How does a small protein grip a surface that mixes oily side chains, exposed backbone and many acidic groups, much of it on loops? Any polar group it buries gives up water and needs a partner in return. The target here is a DUF1877 domain-containing protein from Acinetobacter, and the binder is a 90-residue minibinder.

Target sequence: MSMIGNLLSISTQQLEDFIQSPNLLEAYVYGDQKDQQSQTLDLDKTWHSIHFILNGDAYGGQGPLAMVFFGGKEIGEDLGIGPARYLTAEQVKQVANAVEQVSDHQFSKQYDIEALDQADIYPNMWDEDSEEGLQYILPYFKDLKQFYQEAALRNQAVLIYIH

Starting binder, the first baseline: QRRFSEDLSREEFFERLRRFLDDELWEEFRRRLRRHGLEFIPDLNAANIFVKAAAEGGEPTEEERAFIRRILFDDEPSSPASVREFLASR

Here is the predicted structure of the unmutated complex.
Amino acid sequence: MSMIGNLLSISTQQLEDFIQSPNLLEAYVYGDQKDQQSQTLDLDKTWHSIHFILNGDAYGGQGPLAMVFFGGKEIGEDLGIGPARYLTAEQVKQVANAVEQVSDHQFSKQYDIEALDQADIYPNMWDEDSEEGLQYILPYFKDLKQFYQEAALRNQAVLIYIH
Amino acid sequence: QRRFSEDLSREEFFERLRRFLDDELWEEFRRRLRRHGLEFIPDLNAANIFVKAAAEGGEPTEEERAFIRRILFDDEPSSPASVREFLASR
């Protein structure tokens, strides 16, 4: 089953409103009308590999790097593969600072296709060209760093979901 | 197009998976998918490999039905490696 990971930045006020009325979240997430400062980052199928490369673990990890995609608290109803999770603006700042410390070069050095295969990392196509895998993942990591930096600068919360 | 975009669509995955589960197990799978998103990912990951390879037409075998039930509903997660081993042995 295709599992597409997404990050959506929202204001702290919007997060509070969705906590009070979680039934409104799905329409906002899949709707066309978002605030000018809200951004959606489509991570495609890279979310699991990015988590593993940053944390050295398929689902676990320590501190803010573990929160990049698997952190936060559940909110709302099913968006495709369960409910969204949210990071508060404070948690977003912690994540942004942590991912900024990981250069693109360091991330590329941490990429290990055999390790991804042995850890059963989605999408489980780690049996071929190592360079093609990195060429697929690295641009999404760059976009992810920029996404968290911008969300932190704007004092935003982040929604994490899979569809 | 990248290699990693060749996964089954959600609808294709559901159509293929449905053939291996009775009504009660199908309802339980759908319930887990809606409620246990991230926690269900290891099971979905193993099921992706099974469904992509095993569901190519033909009548599901009892061994295949038993194996997918273990993947989705047993307390211990099945790995993609164990799924590949099963498929090689059938």
């Amino acid at each position: 089953m295709s599992m597409i990971g997404n990050l959506l930045s929202i204001s702290t006020q919007q997060l509070e409103d969705f906590i009070q009325s979680p039934n409104l979240l799905e329409a906002y997430v899949y709707g066309d009308q978002k605030d000018q400062q809200s951004q959606t980052l489509d991570l495609d199928k890279t979310w699991h590999s990015i988590h593993f490369i940053l944390n050295g673990d398929a689902y676990g990890g320590q501190g803010p790097l573990a929160m990049v995609f698997f952190g936060g608290k559940e909110i709302g109803e099913d968006l495709g593969i369960g409910p969204a999770r949210y990071l508060t603006a404070e948690q977003v700042k912690q994540v942004a600072n942590a991912v900024e410390q990981v250069s693109d070069h360091q991330f590329s050095k941490q990429y290990d296709i055999e390790a991804l295969d042995q850890a059963d990392i989605y999408p489980n196509m780690w049996d071929e060209d190592s360079e093609e895998g990195l060429q697929y993942i690295l641009p999404y990591f760059k976009d992810l760093k920029q996404f968290y930096q911008e969300a932190a600068l704007r004092n935003q919360a982040v929604l994490i979901y899979i569809h | 197009q990248r290699r990693f975009s060749e996964d089954l669509s959600r609808e294709e995955f559901f159509e293929r998976l449905r053939r291996f589960l009775d009504d009660e197990l199908w309802e339980e799978f759908r319930r887990r998918l809606r409620r246990h998103g991230l926690e269900f990912i290891p099971d979905l990951n193993a099921a992706n490999i099974f469904v992509k390879a095993a569901a190519e037409g033909g009548e599901p075998t009892e061994e295949e039905r038993a194996f997918i039930r273990r993947i989705l509903f047993d307390d211990e997660p099945s790995s993609p490696a164990s799924v590949r081993e099963f498929l090689a042995s059938r």

All structures and outcomes here are computed, with binding judged from modelled interfaces and never measured.

What happens when the binder takes P to R at position 42, S to T at 79 and A to R at 81?

Prediction: Computed binding goes up, and this variant becomes the baseline. In helix 3, R42 rests on target Y59 as proline did, while loop residue 79 still only grazes target D120. R81, in helix 5, reaches toward target D117, Q118 and D120. Positive charge plausibly suits that acidic patch, though no mutation is tested alone.

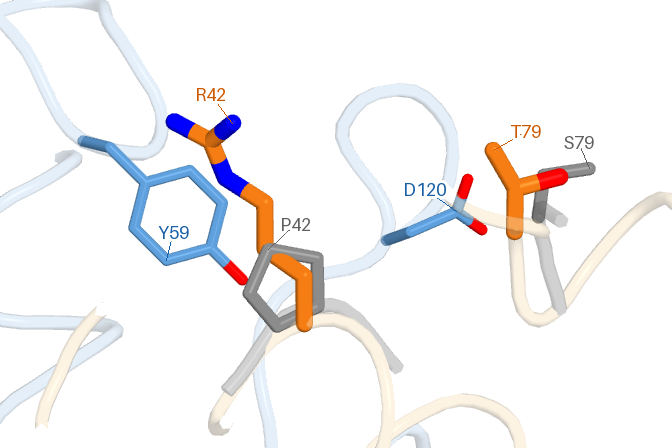
P to R at 42 and S to T at 79 near target Y59 and D120, with old side chains gray, new ones orange and target residues blue. Dashes in these pictures mark polar contacts in a single prediction; the text goes by what most predictions agree on, which may be fewer bonds.

What about L to I at position 38 with P to S at 80?

Prediction: The calculation favors the pair, which joins the baseline. I38 keeps leucine's packing on target F70 and R85. Where proline only packed, S80 hydrogen-bonds to target D120 and N124. Serine offers a hydroxyl and a backbone NH that proline lacks, a likely source of the gain.

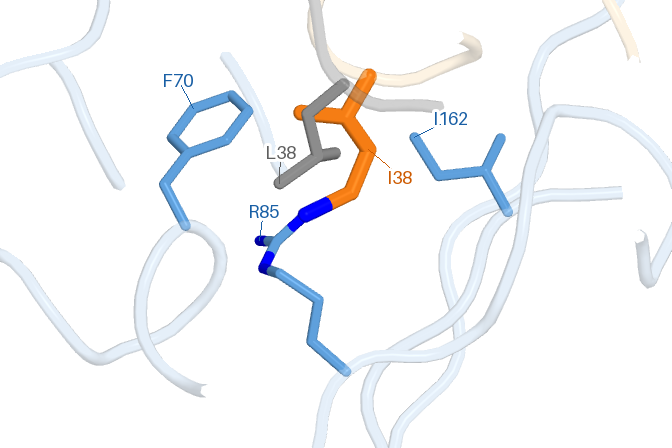
L to I at 38 with target F70, R85 and I162.

How does the binder fare with L to V at position 33, G to L at 37 and T to H at 79?

Prediction: Computed binding falls sharply, so the baseline stays. V33, in helix 2, still packs on target I81 but loses leucine's backbone hydrogen bond to target G82. L37 and H79 now lean on target I81 and D120, respectively. Valine's branching or the loss of a flexible loop glycine may disturb the backbone fit.

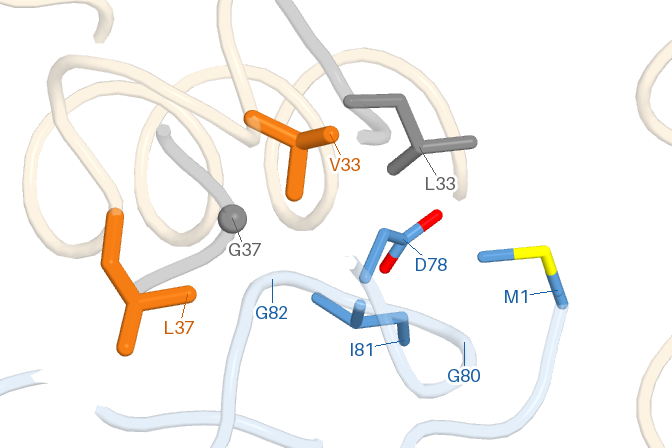
L to V at 33 and G to L at 37 near target G80, I81 and G82.

Suppose we make R to Y at position 10, S to D at 80 and R to A at 81?

Prediction: This variant is strongly disfavored and set aside. Y10, in helix 1, keeps the hydrogen bond to the target G80 backbone and adds packing. But D80 puts negative charge beside target D120, and A81 gives up the salt bridge that R81 forms with target D117 in the current baseline. Charge mismatch is a reasonable suspect.

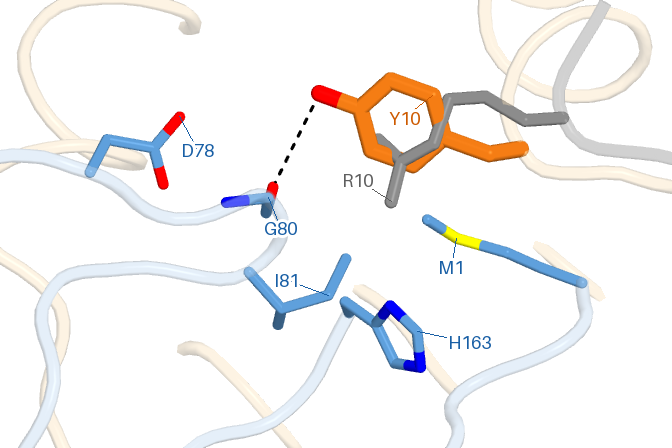
R to Y at 10 with target M1, G80 and I81.

What follows from I to P at position 38, N to Q at 45 and I to L at 49, all in helix 3?

Prediction: The set is predicted to be harmful and is dropped. P38 leaves target F70 and R85 for Y59. Q45 keeps asparagine's hydrogen bonds to target D120 and N124 and adds one to the Y122 backbone, while residue 49 stays on target N124. Lost packing at 38 may outweigh the extra bond.

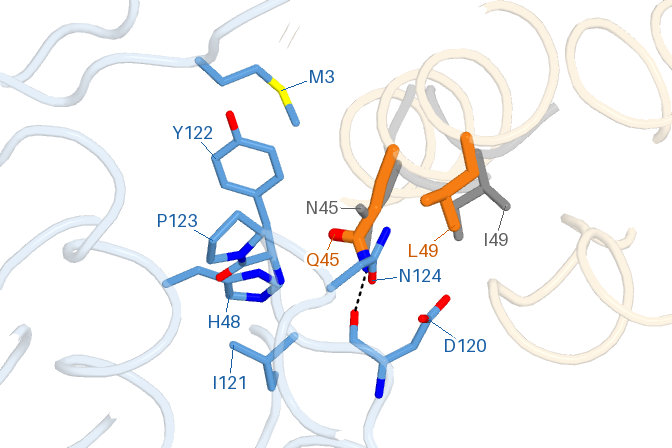
N to Q at 45 and I to L at 49 near target D120, Y122 and N124.

In helix 1, what do R to I at position 10 and F to Y at 13 do?

Prediction: They lower computed binding greatly and are not kept. Both residues still touch target M1, but isoleucine's side chain cannot replace arginine's hydrogen bond to the target G80 backbone. Binder F14 also slips off target M1, suggesting that the helix sits less well.

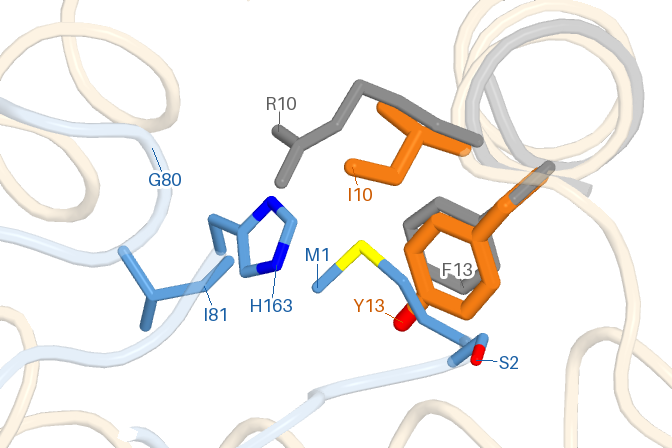
R to I at 10 and F to Y at 13 near target M1 and G80.

How about L to M at position 8 with I to V at 49?

Prediction: The calculation disfavors them, and the baseline holds. Loop residue 8 goes from marginal contact to a backbone hydrogen bond with target S2, and the smaller V49 still meets target N124. These local contacts hardly explain the decline, although binder D7 loses its salt bridge to target K45.

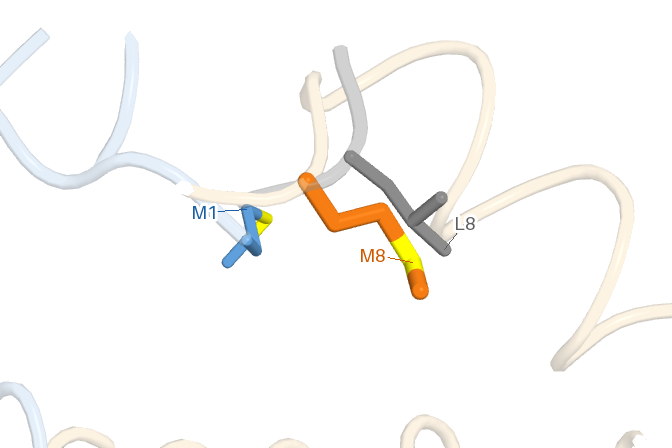
L to M at 8 beside target M1.

In the binder's N-terminal loop, what comes of R to N at position 3 and F to G at 4?

Prediction: Computed binding is about unchanged, and the baseline is retained. F4 had packed on target P123, M125, W126, G133 and Y136, with a backbone hydrogen bond to K45. Glycine holds none of this, while residue 3 goes from brushing target M125 to packing on it. The contacts do not explain this tolerance, a warning that a well-packed residue can be dispensable.

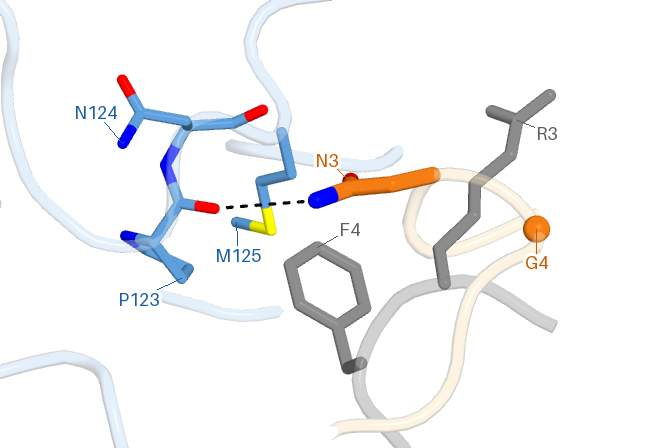
F to G at 4 and R to N at 3 near target P123, N124 and M125, with the old binder laid onto the new pose.

What if we combine L to E at position 8, R to K at 34 and L to K at 44?

Prediction: The variant is heavily disfavored and discarded. In the baseline, L8 skims target M1 and S2, R34 lies against target D78, and L44 packs on target M1 and M3. The variant cannot be placed reliably, so its contacts are unknown. Burying lysine's charge against methionines could be costly, but that is conjecture.

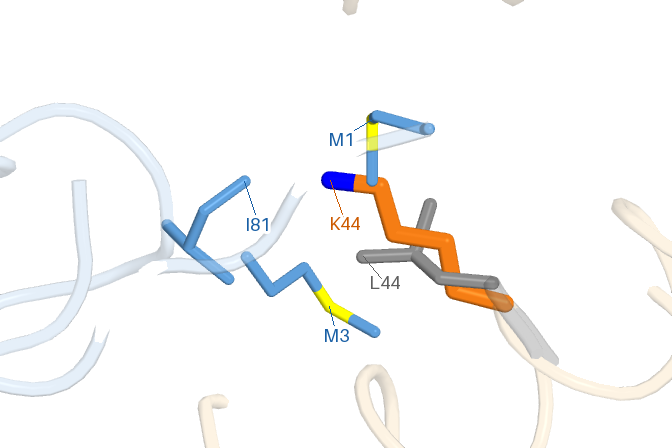
L to K at 44 with target M1, M3 and I81.

And R to L at position 3 with F to R at 4?

Prediction: The pair is predicted to be harmless but no improvement, so it is not adopted. L3 packs on target E128 and E132, where arginine made little contact. R4 keeps target Y136 and trades the ring's other contacts for a salt bridge with target D44, which may compensate.

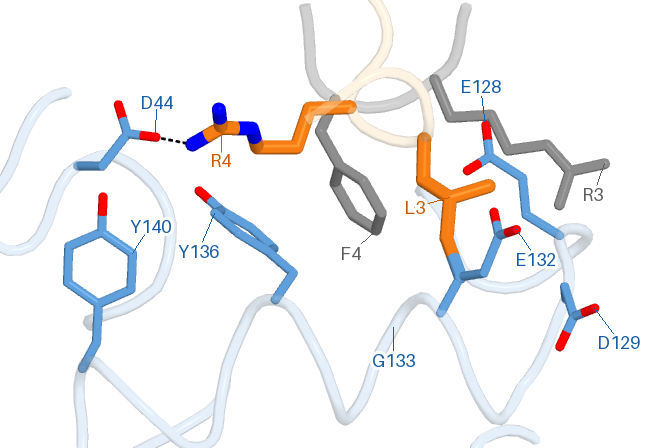
F to R at 4 and R to L at 3 near target D44, E128, E132 and Y136.

What is the effect of Q to R at position 1, R to Q at 30 and F to R at 67?

Prediction: The trio is predicted to be helpful and becomes the baseline. Unlike the unengaged glutamine, R1 lies on target P139 and Y140 and forms a salt bridge with D143, using both its long stem and its charged tip. Residues 30 and 67 have no stable target contact before or after, so R1 is the likeliest contributor, though indirect effects remain possible.

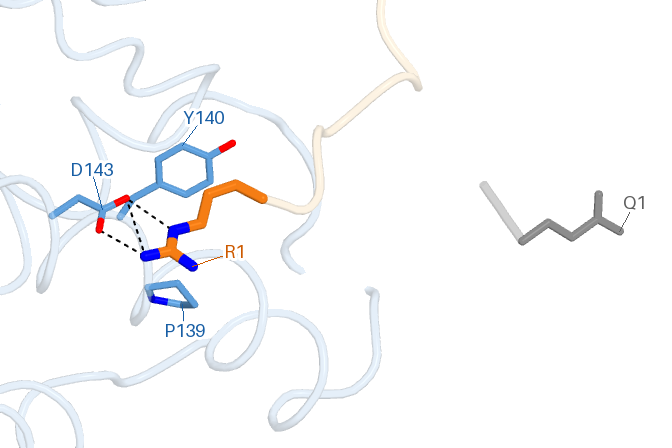
Q to R at 1 with target P139, Y140 and D143, the old binder laid onto the new pose.

In helix 3, how do I to A at position 41 and N to D at 48 fare?

Prediction: Computed binding drops steeply, and neither is carried forward. I41 packs against target M3, W47 and I162, whereas alanine reaches only M3, probably leaving a hydrophobic gap. D48 keeps asparagine's hydrogen bond to the target M1 backbone but loses its packing there. Either mutation could be responsible.

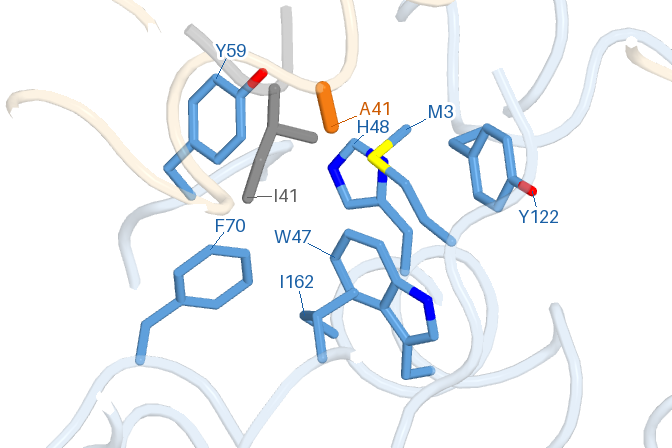
I to A at 41 with target M3, W47 and I162.

What about R to E at position 3 together with L to Y at 33?

Prediction: The calculation strongly disfavors this variant, leaving the baseline in place. In this baseline R3 forms salt bridges with target D42 and D44, and glutamate, presumably repelled, loses them. Y33 shifts to target M1 and G80, abandoning leucine's packing on I81 and backbone bond to G82.

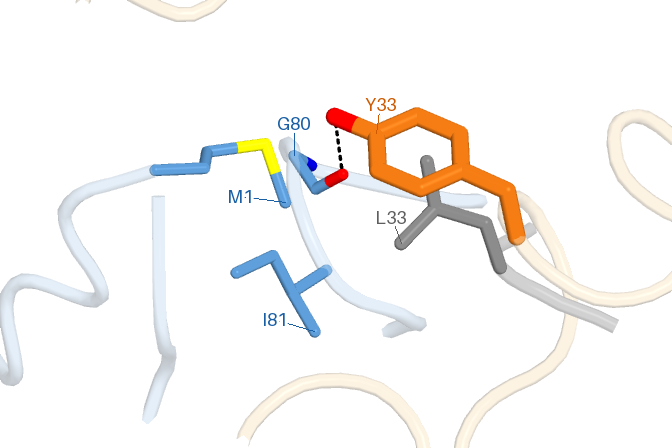
L to Y at 33 with target M1, G80 and I81.

Where do E to G at position 24, V to L at 51 and K to R at 52 lead?

Prediction: Computed binding goes down, and the variant is dropped. None of the original residues holds the target steadily, and only R52 gains a contact, with target M125. Glycine may weaken helix 2, but the direct contacts give no clear explanation.

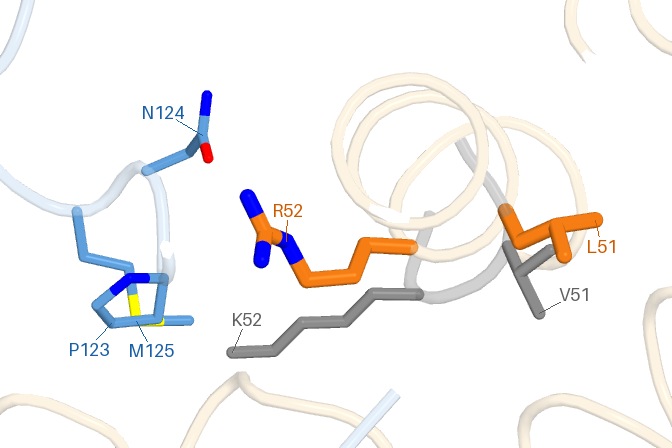
K to R at 52 and V to L at 51 near target P123, N124 and M125.

What happens with F to L at position 4, D to N at 7 and L to G at 8?

Prediction: These mutations are predicted to be very harmful and are not kept. L4 only brushes target K45 and M125, where the ring had packed. N7 loses aspartate's salt bridge to target K45 and hydrogen bond to Y122, and G8 loses the backbone bond to target S2. Since an earlier baseline tolerated replacing F4, suspicion leans toward positions 7 and 8.

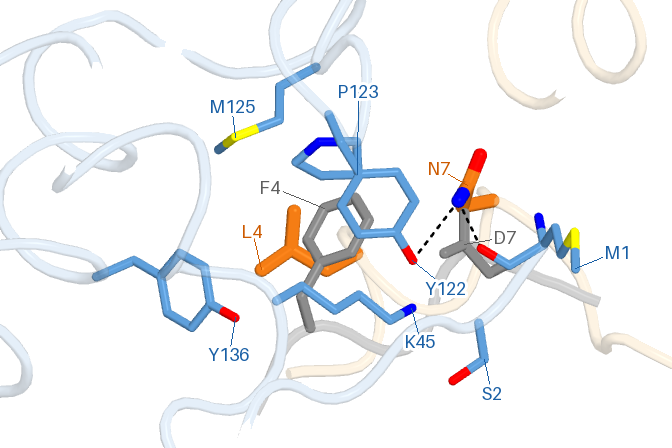
F to L at 4 and D to N at 7 near target K45, Y122 and M125.

How does the binder respond to E to A at position 39 with N to D at 48?

Prediction: Computed binding falls a long way, and the baseline stands. Residue 39 has no steady hold on the target in either form. D48 again keeps the hydrogen bond to target M1 but loses the packing. Both variants carrying D48 fare very poorly, suggesting that a neutral amide suits this spot better than a charge.

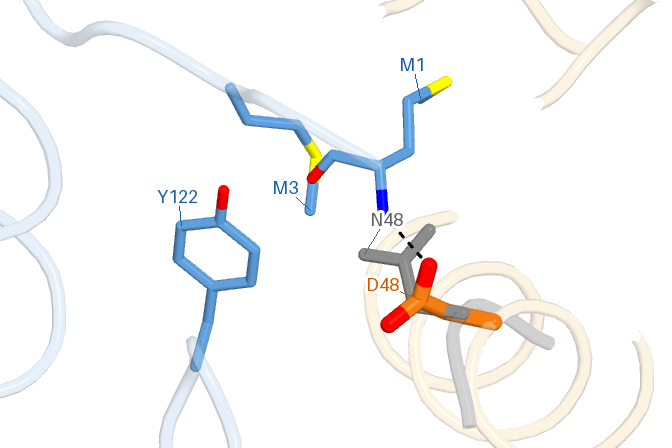
N to D at 48 with target M1, M3 and Y122.

The best design overall is the baseline carrying R1, Q30, I38, R42, R67, T79, S80 and R81. Its predicted binding is far better than the start's, and its interface is modelled with confidence.

Final sequence: RRRFSEDLSREEFFERLRRFLDDELWEEFQRRLRRHGIEFIRDLNAANIFVKAAAEGGEPTEEERARIRRILFDDEPSTSRSVREFLASR

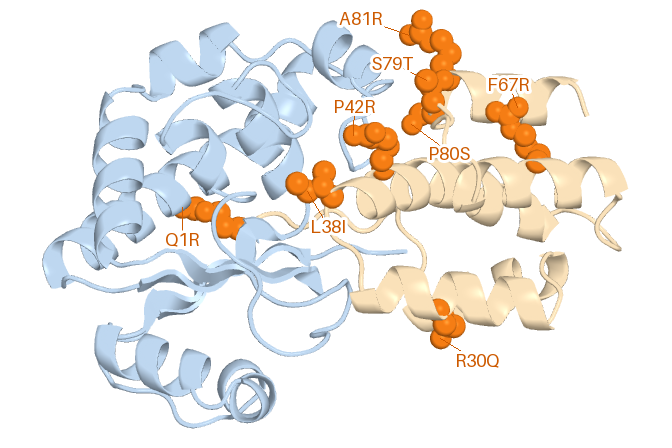
The final complex, with the target pale blue, the binder pale orange and side chains that differ from the start as orange spheres.

So what does this target want? With the caution that mutations were always tested in groups, the predictions favor a hydrophobic core: binder L33 on target I81, I38 on Y59 and F70, I41 on M3, W47 and I162, and L44 on M1 and M3. Around it they favor neutral hydrogen-bonding side chains, with binder N48 at target M1 and binder N45 and S80 at target D120 and N124.

At the edges they favor complementary charge: binder R1 with target D143, R81 with D117, and D7 with K45. Binder R10 offers a donor to the target G80 backbone, while positions 3 and 4 appear more forgiving. The predictions argue against acidic residues at binder positions 3, 48 and 80, shrinking or charging the hydrophobic core, and disturbing the backbone pairing with target G82.